# Mutating a nanobody against chicken osteoclast-stimulating factor 1

Target, osteoclast-stimulating factor 1 from Gallus gallus: MSKPPPKPAKPGQVKVFRALYTFEPRTPDELYFEEGDIIYISDMSDTNWWKGTCKGRTGLIPSNYVAEQAESIDNPLHEAAKRGNLSWLRECLDNQVGVNGLDKAGNTALYWACHGGHKDIVDVLFTQANLELNQQNKLGDTALHAAAWKGYADIVEMLLAKGARTDLKNNEKKLALDMATNAACASLLKKKQTAGTARTFK

Starting binder, a 118-residue nanobody (VHH): EVQLVESGGGLVQPGGSLTLSCAASGFTFSTYAMAWYRQAPGKKRELVAAIRSAGTTYYMDSVKGRFTISRDNAKNSVYLQMNSLRAEDTAVYYCARFVPPGLGEDSWGQGTLVTVSS

Predicted structure:
């Protein structure tokens, strides 16, 4: 059984804020935004003028409109995944929000997509080359555990095809197979688990 | 304390050139955008040119193509090369950090007078 990956560091993580005020640019390189807009900040090296993206447009953002008065959005990719909001999920990824970030419970966005049965979200997450398939949350559950428990056989099949581990036990010593709530999920997991186990012993 | 010291102003004929300099101290110069402002008698202070910490520049329309702003982070200095000077360029020129709206003016030096006259 491989070690779970260490919790991802968030190096270079894009900071996400909701603007509290409308900003009118004074120069062409400054970015117009309105109160309530979601702003993705990628560079804070200038004290007062941060590089950011809003509604697909990139430019300089006054730091006092987001650092002092803007509300920070923790885990925006997770919220998009939970809600099945595909357009917001794509926006987060396009603005380089980290795909493997962990919420307070230790869950990834992939976990929430699988928990909620959101195939379209899972498909988009699978396009990310650095996606962590096997992250165990604070209960030891993986996205595969969630899909099996929630009975989403189509998502179980997608995860297995992508190479999700079937041998990881949660804190109750349960495999994803042990949590399967319908015959389709159990069948998919039994077939993959047995084939993998035979090869490992040989 | 923040200090900004402008120099290089003077009397020049129309079509002439001047180089303004600004020596900065009391802050981490390399992380701040810098600007030149000017104020003619009876007029409001206006932004002439700005240079970001990364080197990207901005110019007001009336000086574009005639003025060049530059910075030297090793010397904590900002420069304004002014060419093809016109009478309407007559003003006191101030160097300042280029700050967002709502922070107000940060610090100003005494300025340097540029007079363009026959």
């Amino acid at each position: 059984m491989s070690k779970p990956p260490p919790k991802p560091a968030k190096p270079g993580q894009v900071k996400v804020f909701r603007a509290l005020y409308t900003f009118e640019p004074r120069t062409p390189d400054e970015l117009y935004f309105e109160e309530g807009d979601i702003i993705y900040i990628s560079d804070m090296s200038d004290t007062n003028w941060w590089k950011g993206t809003c509604k697909g447009r990139t430019g300089l953002i006054p730091s006092n409109y987001v650092a002092e008065q803007a509300e920070s959005i923790d885990n925006p990719l997770h919220e998009a995944a939970k809600r099945g909001n595909l357009s917001w999920l794509r926006e987060c990824l396009d603005n380089q929000v980290g795909v493997n970030g962990l919420d307070k419970a230790g869950n990834t966005a992939l976990y929430w997509a699988c928990h909620g049965g959101h195939k379209d979200i899972v498909d988009v997450l699978f396009t990310q080359a650095n996606l962590e398939l096997n992250q165990q949350n604070k209960l030891g559950d993986t996205a595969l555990h969630a899909a099996a428990w929630k009975g989403y056989a189509d998502i179980v099949e997608m995860l297995l095809a992508k190479g999700a581990r079937t041998d990881l036990k949660n804190n109750e010593k349960k495999l994803a197979l042990d949590m399967a709530t319908n015959a389709a999920c159990a069948s998919l997991l039994k077939k993959k688990q047995t084939a993998g186990t035979a090869r490992t012993f040989k | 304390e923040v200090q900004l010291v402008e120099s290089g102003g003077g009397l020049v004929q129309p079509g002439g050139s001047l180089t303004l300099s600004c020596a900065a101290s009391g802050f981490t110069f390399s992380t701040y955008a810098m600007a030149w402002y000017r104020q003619a008698p009876g007029k409001k202070r206006e932004l002439v040119a700005a240079i970001r910490s990364a080197g990207t520049t901005y110019y007001m329309d009336s000086v574009k193509g005639r003025f060049t702003i530059s910075r030297d982070n090793a010397k904590n200095s900002v420069y304004l090369q002014m060419n093809s000077l016109r009478a309407e360029d007559t003003a006191v020129y101030y160097c300042a950090r280029f700050v967002p709206p709502g922070l107000g003016e940060d610090s100003w030096g005494q300025g340097t007078l540029v007079t363009v006259s026959s």

Numbering is sequential along each chain and follows no antibody scheme. All structures are computed, as is every judgment of a mutation's effect on binding; nothing is measured.

The site is mostly loops around target W49, L60 and P62, with the acidic target residues D29, E30 and D46 nearby. In the starting binder, CDR1 meets target T47 through T31 and Y32. In CDR2, R52 forms salt bridges with target D29 and E30, S53 hydrogen-bonds to target D46, and Y58 rests on target T27 and P28. CDR3 spans target R26, W49 and N64. This binder is the first working design.

## P101Y

The predicted affinity of the P101Y variant comes out behind the working design's. Binder P101 lies against target R26, and its backbone hydrogen-bonds to target N64. The tyrosine variant cannot be placed reliably. Proline restricts the backbone, so replacing it may loosen a useful CDR3 shape.

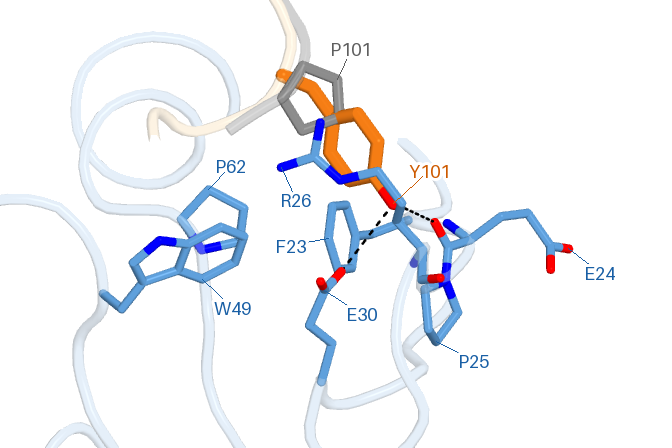
P101Y near target F23, R26 and W49, with the old side chain gray, the new one orange and target residues blue. Dashes in these pictures mark polar contacts in a single prediction; the description keeps to bonds found in a majority of the models.

## T31N

In the T31N variant, modelled recognition of the target is poorer. Binder T31 holds target T47 through both backbone and side-chain hydrogen bonds. Asparagine is also polar but has a different reach, which may spoil that pairing, although its pose is too uncertain to tell.

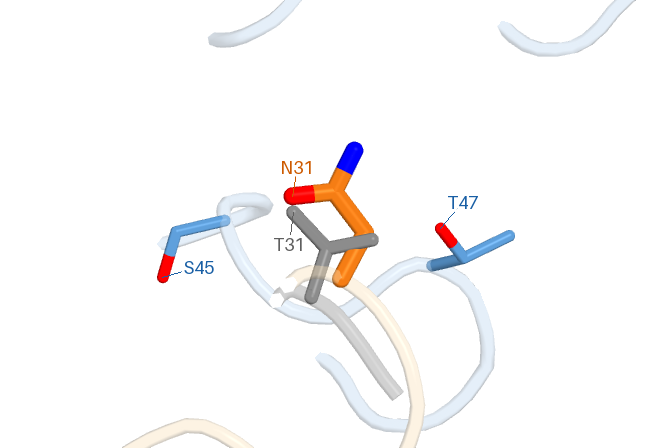
T31N beside target S45 and T47.

## Y32H+P101Y+L103Y

Consider Y32H+P101Y+L103Y, which is predicted to hurt binding. The original binder residues lean on target T47, R26 and N64, respectively, and no dependable arrangement emerges for their replacements. P101Y is unfavorable alone and could account for the loss, leaving the other two mutations unresolved.

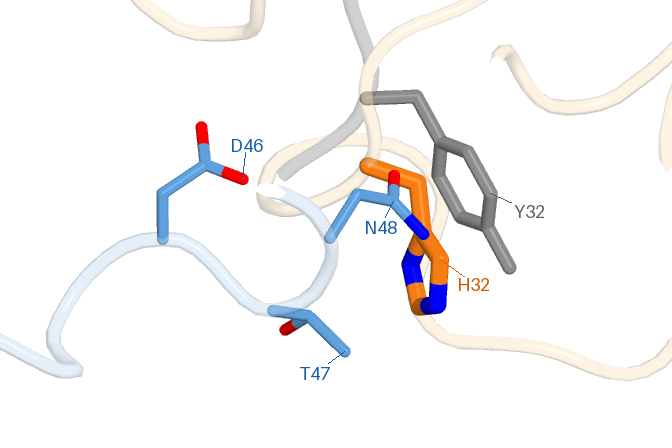
Y32H with target D46, T47 and N48.

## F98H

For F98H, no effect on affinity is expected. Binder F98 sits against target R26 and T27, with a backbone hydrogen bond to target W49. Histidine keeps a flat ring, but its placement is uncertain, so this is weak evidence of tolerance. The working design keeps F98.

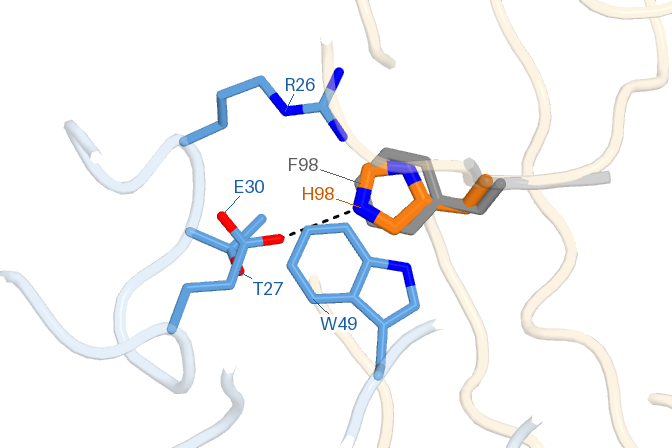
F98H among target R26, T27, E30 and W49.

## Y32N+R52K+P101Q

With Y32N+R52K+P101Q, the complex is predicted to form less readily. The binder gives up the ring against target T47, the proline against target R26 and the arginine bridging target D29 and E30. Lysine preserves the charge, but without a trustworthy pose the loss has no clear source.

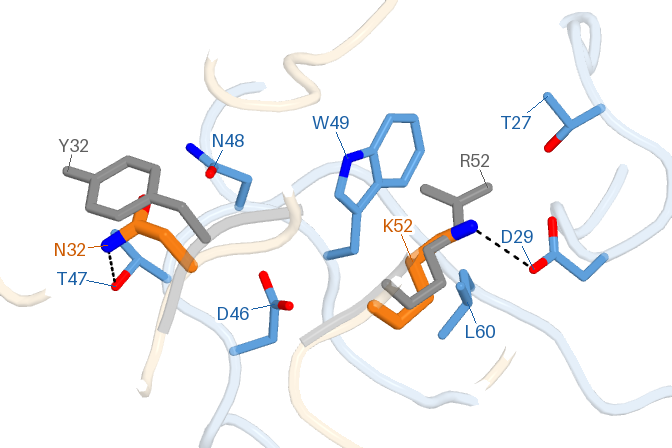
R52K and Y32N with target D29, T47, W49 and L60.

## R52Y+T56I+L103A

The R52Y+T56I+L103A variant is predicted to engage the target far more strongly than the working design. Binder Y52 loses the salt bridges but hydrogen-bonds to target T27 and E30 and still covers target W49 and L60. I56 settles against target D29, which threonine only grazed. A103 gives up most of leucine's contact with target N64, and binder S53 gains a backbone hydrogen bond to target D46.

A ring with a polar tip plausibly suits this nonpolar patch with its acidic rim, though no mutation is isolated. All three carry forward.

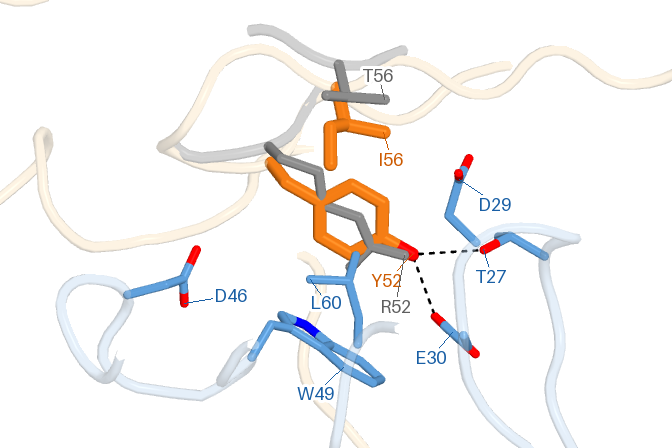
R52Y and T56I with target T27, D29, E30, W49 and L60.

## T31Y+S53H+Y58S

The computed affinity of T31Y+S53H+Y58S falls far behind the working design's. Binder Y31 and H53 keep backbone hydrogen bonds to target T47 and D46, respectively, but lose the side-chain ones. S58 hydrogen-bonds to target T27 and D29 while leaving target P28 uncovered.

New contacts, from binder H53 to target S45 and from the binder A33 backbone to target D46, evidently do not compensate. Losing the Y58 ring or the T31 hydroxyl may be costly, as may the bulk at position 53.

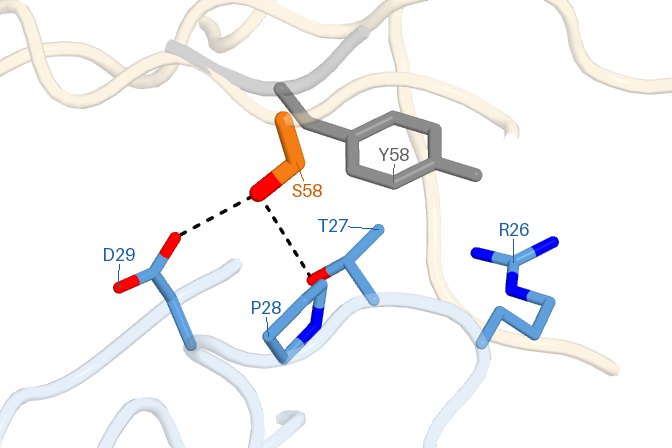
Y58S beside target T27, P28 and D29.

## A54T+F98Y+V99L

In the A54T+F98Y+V99L variant, predicted recognition is slightly better. Binder Y98 stays against target R26 and W49 and adds hydrogen bonds to target R26 and E30. L99 keeps valine's backbone bond to target R26, and T54 brushes target S45, where alanine made no lasting contact. The new tyrosine hydroxyl is the likeliest contributor, but it is not tested alone. All three mutations join the working design.

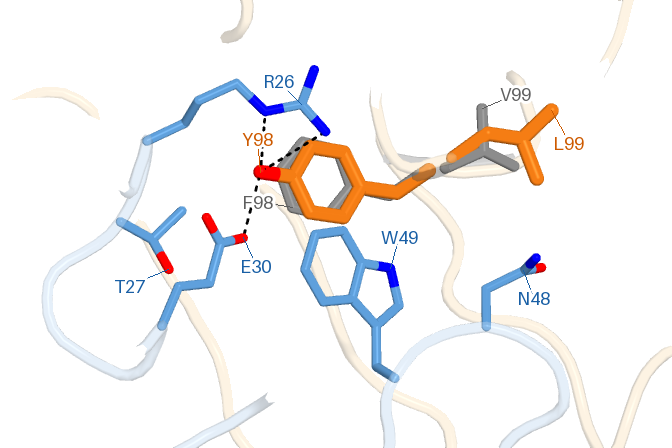
F98Y and V99L with target R26, E30 and W49.

## Y52L+L99H+A103Y

Next is Y52L+L99H+A103Y, which is expected to hurt binding severely. No credible pose results. Binder L99 bonds to target R26 through its backbone, and A103 only skims target N48 and N64, so suspicion falls on position 52, where leucine cannot hydrogen-bond to target T27 and E30. The CDR3 mutations could also contribute.

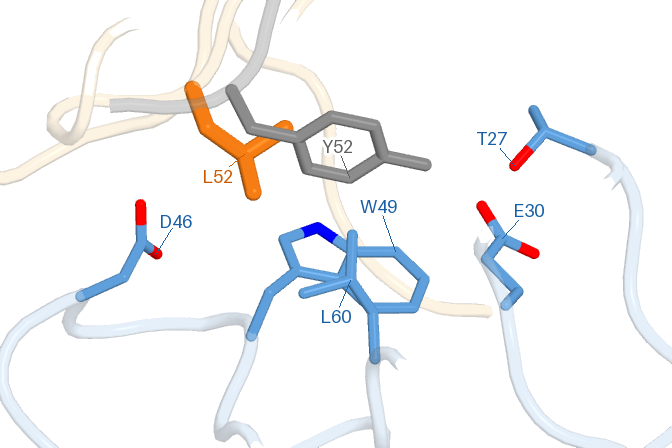
Y52L among target T27, E30, W49 and L60.

## Y52F+T54R+I56T

The computed effect of Y52F+T54R+I56T on affinity is detrimental. Binder F52 still covers target W49 and L60 but has no hydroxyl for target T27 and E30. T56 loses isoleucine's fit against target D29 and L60, and binder T31 loses a backbone bond to target T47.

R54 gains a salt bridge to target D43, while binder Y32 and A33 pick up target N48 and D46, respectively. The losses apparently outweigh these gains.

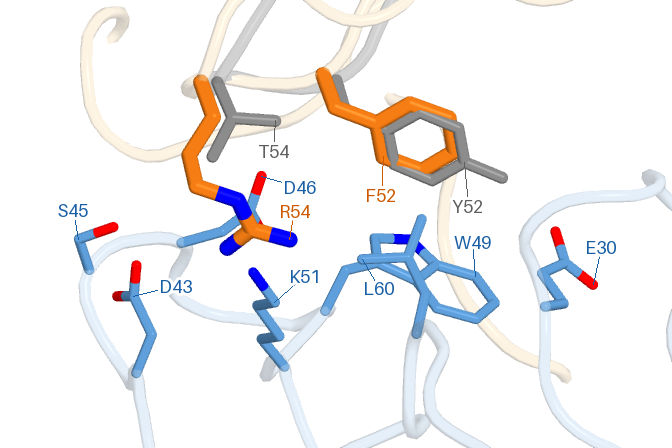
Y52F and T54R with target E30, D43, W49 and L60.

## G102Y

With G102Y, the modelled complex forms about as readily as before. Binder G102 hardly reaches target N64, and tyrosine only grazes target N64 and Y65, suggesting a peripheral position. Elsewhere, binder Y52 gains contact with target E30, while T31 and S53 lose some with target T47 and D46. Glycine stays.

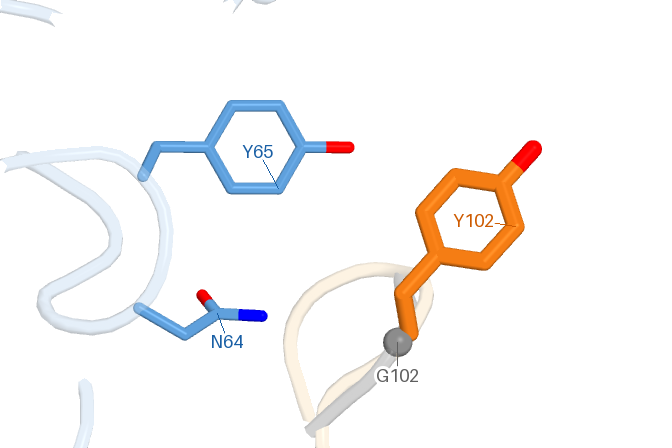
G102Y beside target N64 and Y65.

## S53A

The S53A variant is predicted to engage the target more strongly than the working design. Binder A53 keeps the backbone hydrogen bond and close fit to target D46, losing only serine's side-chain bond. The contacts do not explain the gain. Possibly that bond does not repay the cost of stripping water from the hydroxyl and carboxylate. S53A carries forward.

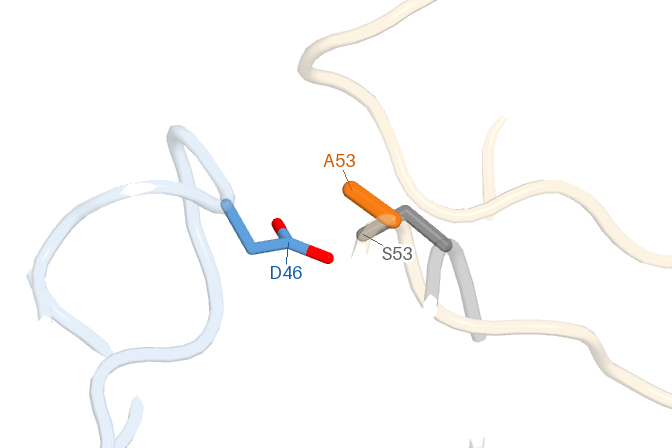
S53A beside target D46.

## Y52R+A53S+T54A

The predicted affinity of Y52R+A53S+T54A, which restores three starting residues, comes out far behind. Binder R52 regains its salt bridges to target D29 and E30 but does not cover target W49. S53 again hydrogen-bonds to target D46 through its side chain, and A54 loses threonine's faint contacts.

Binder I56 also comes off target D29 and L60, and T31 loses a backbone bond to target T47, although Y32 and P101 gain contact with target N48 and F23. Undoing S53A probably explains part of the drop, and poorer nonpolar packing may add to it.

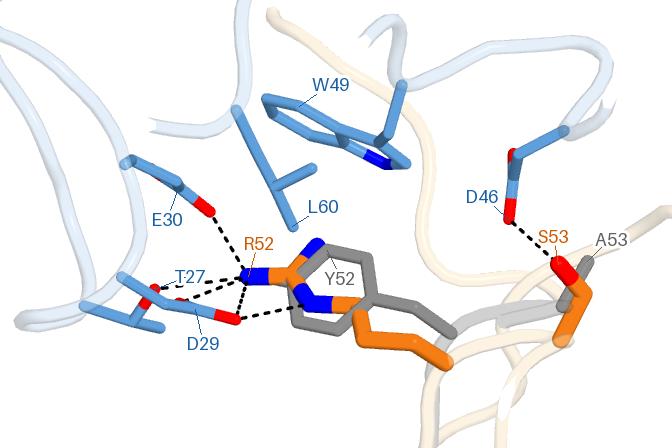
Y52R and A53S with target D29, E30, D46 and W49.

## T54S+A103G+D106G

In the T54S+A103G+D106G variant, computed recognition is intact. These binder positions touch the target lightly or not at all, before and after, which may explain the tolerance. Binder P101 gains contact with target F23 and G102 a backbone bond to target N64, while I56 leaves target L60. The working design is unchanged.

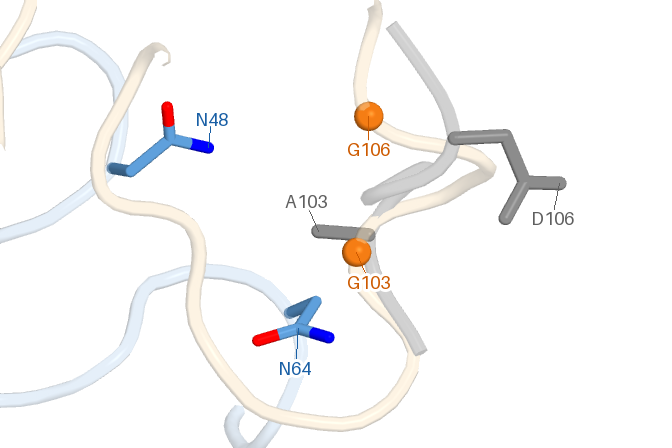
A103G and D106G with target N48 and N64.

## Y32N

Now take Y32N, which is not expected to change binding. Binder Y32 rests on target T47, whereas N32 hydrogen-bonds to target N48. One contact seems to substitute for the other, and tyrosine stays.

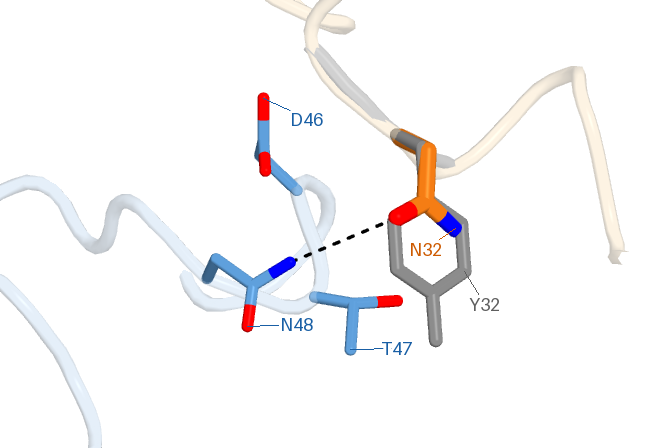
Y32N near target D46, T47 and N48.

## A53H+Y98W+P100Y

The predicted effect of A53H+Y98W+P100Y on affinity is strongly detrimental. Three closely fitted binder residues grow at once: A53 against target D46, Y98 against target R26 and W49, and P100 among target N48, W49, P62 and N64. Crowding is plausible, but there is no reliable pose to confirm it.

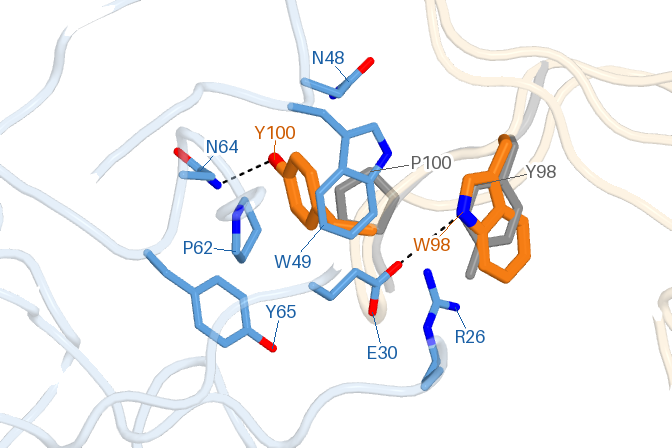
P100Y and Y98W near target R26, W49, P62 and N64, with the old binder laid onto the new pose.

## The resulting design

The best design is the S53A variant, which carries R52Y+S53A+A54T+T56I+F98Y+V99L+L103A in all. It is predicted to bind far better than the starting nanobody, and its interface is modelled with confidence.

Final sequence: EVQLVESGGGLVQPGGSLTLSCAASGFTFSTYAMAWYRQAPGKKRELVAAIYATGITYYMDSVKGRFTISRDNAKNSVYLQMNSLRAEDTAVYYCARYLPPGAGEDSWGQGTLVTVSS

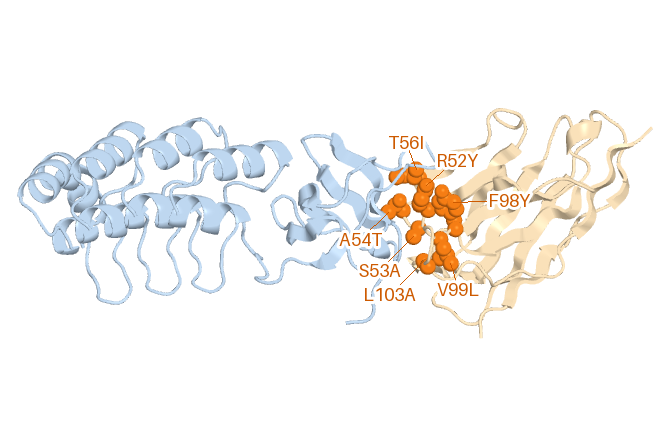
The whole final complex, with the target pale blue, the binder pale orange and side chains that differ from the start as orange spheres.

## What this target wants from a binder

The predictions favor tyrosines at binder positions 52 and 98, with rings against target W49 and hydroxyls reaching target E30, though both arrive alongside other mutations. They favor alanine over serine at 53, the one gain isolated by a single mutation. Isoleucine at 56 and tyrosine at 58 supply nonpolar surface for target L60 and P28, respectively. The favored binder also keeps T31 bonded to target T47, and P100 and P101 against the surface around target N64.

Binder positions 32 and 102 tolerate the single substitutions tried, and 54, 103 and 106 can shrink together without predicted cost. The predictions argue against asparagine at 31, tyrosine at 101, and combinations that remove Y52 or enlarge the snug residues at 53, 98 and 100. Although the site is acidic, variants that add salt bridges while giving up packing are predicted to bind less well.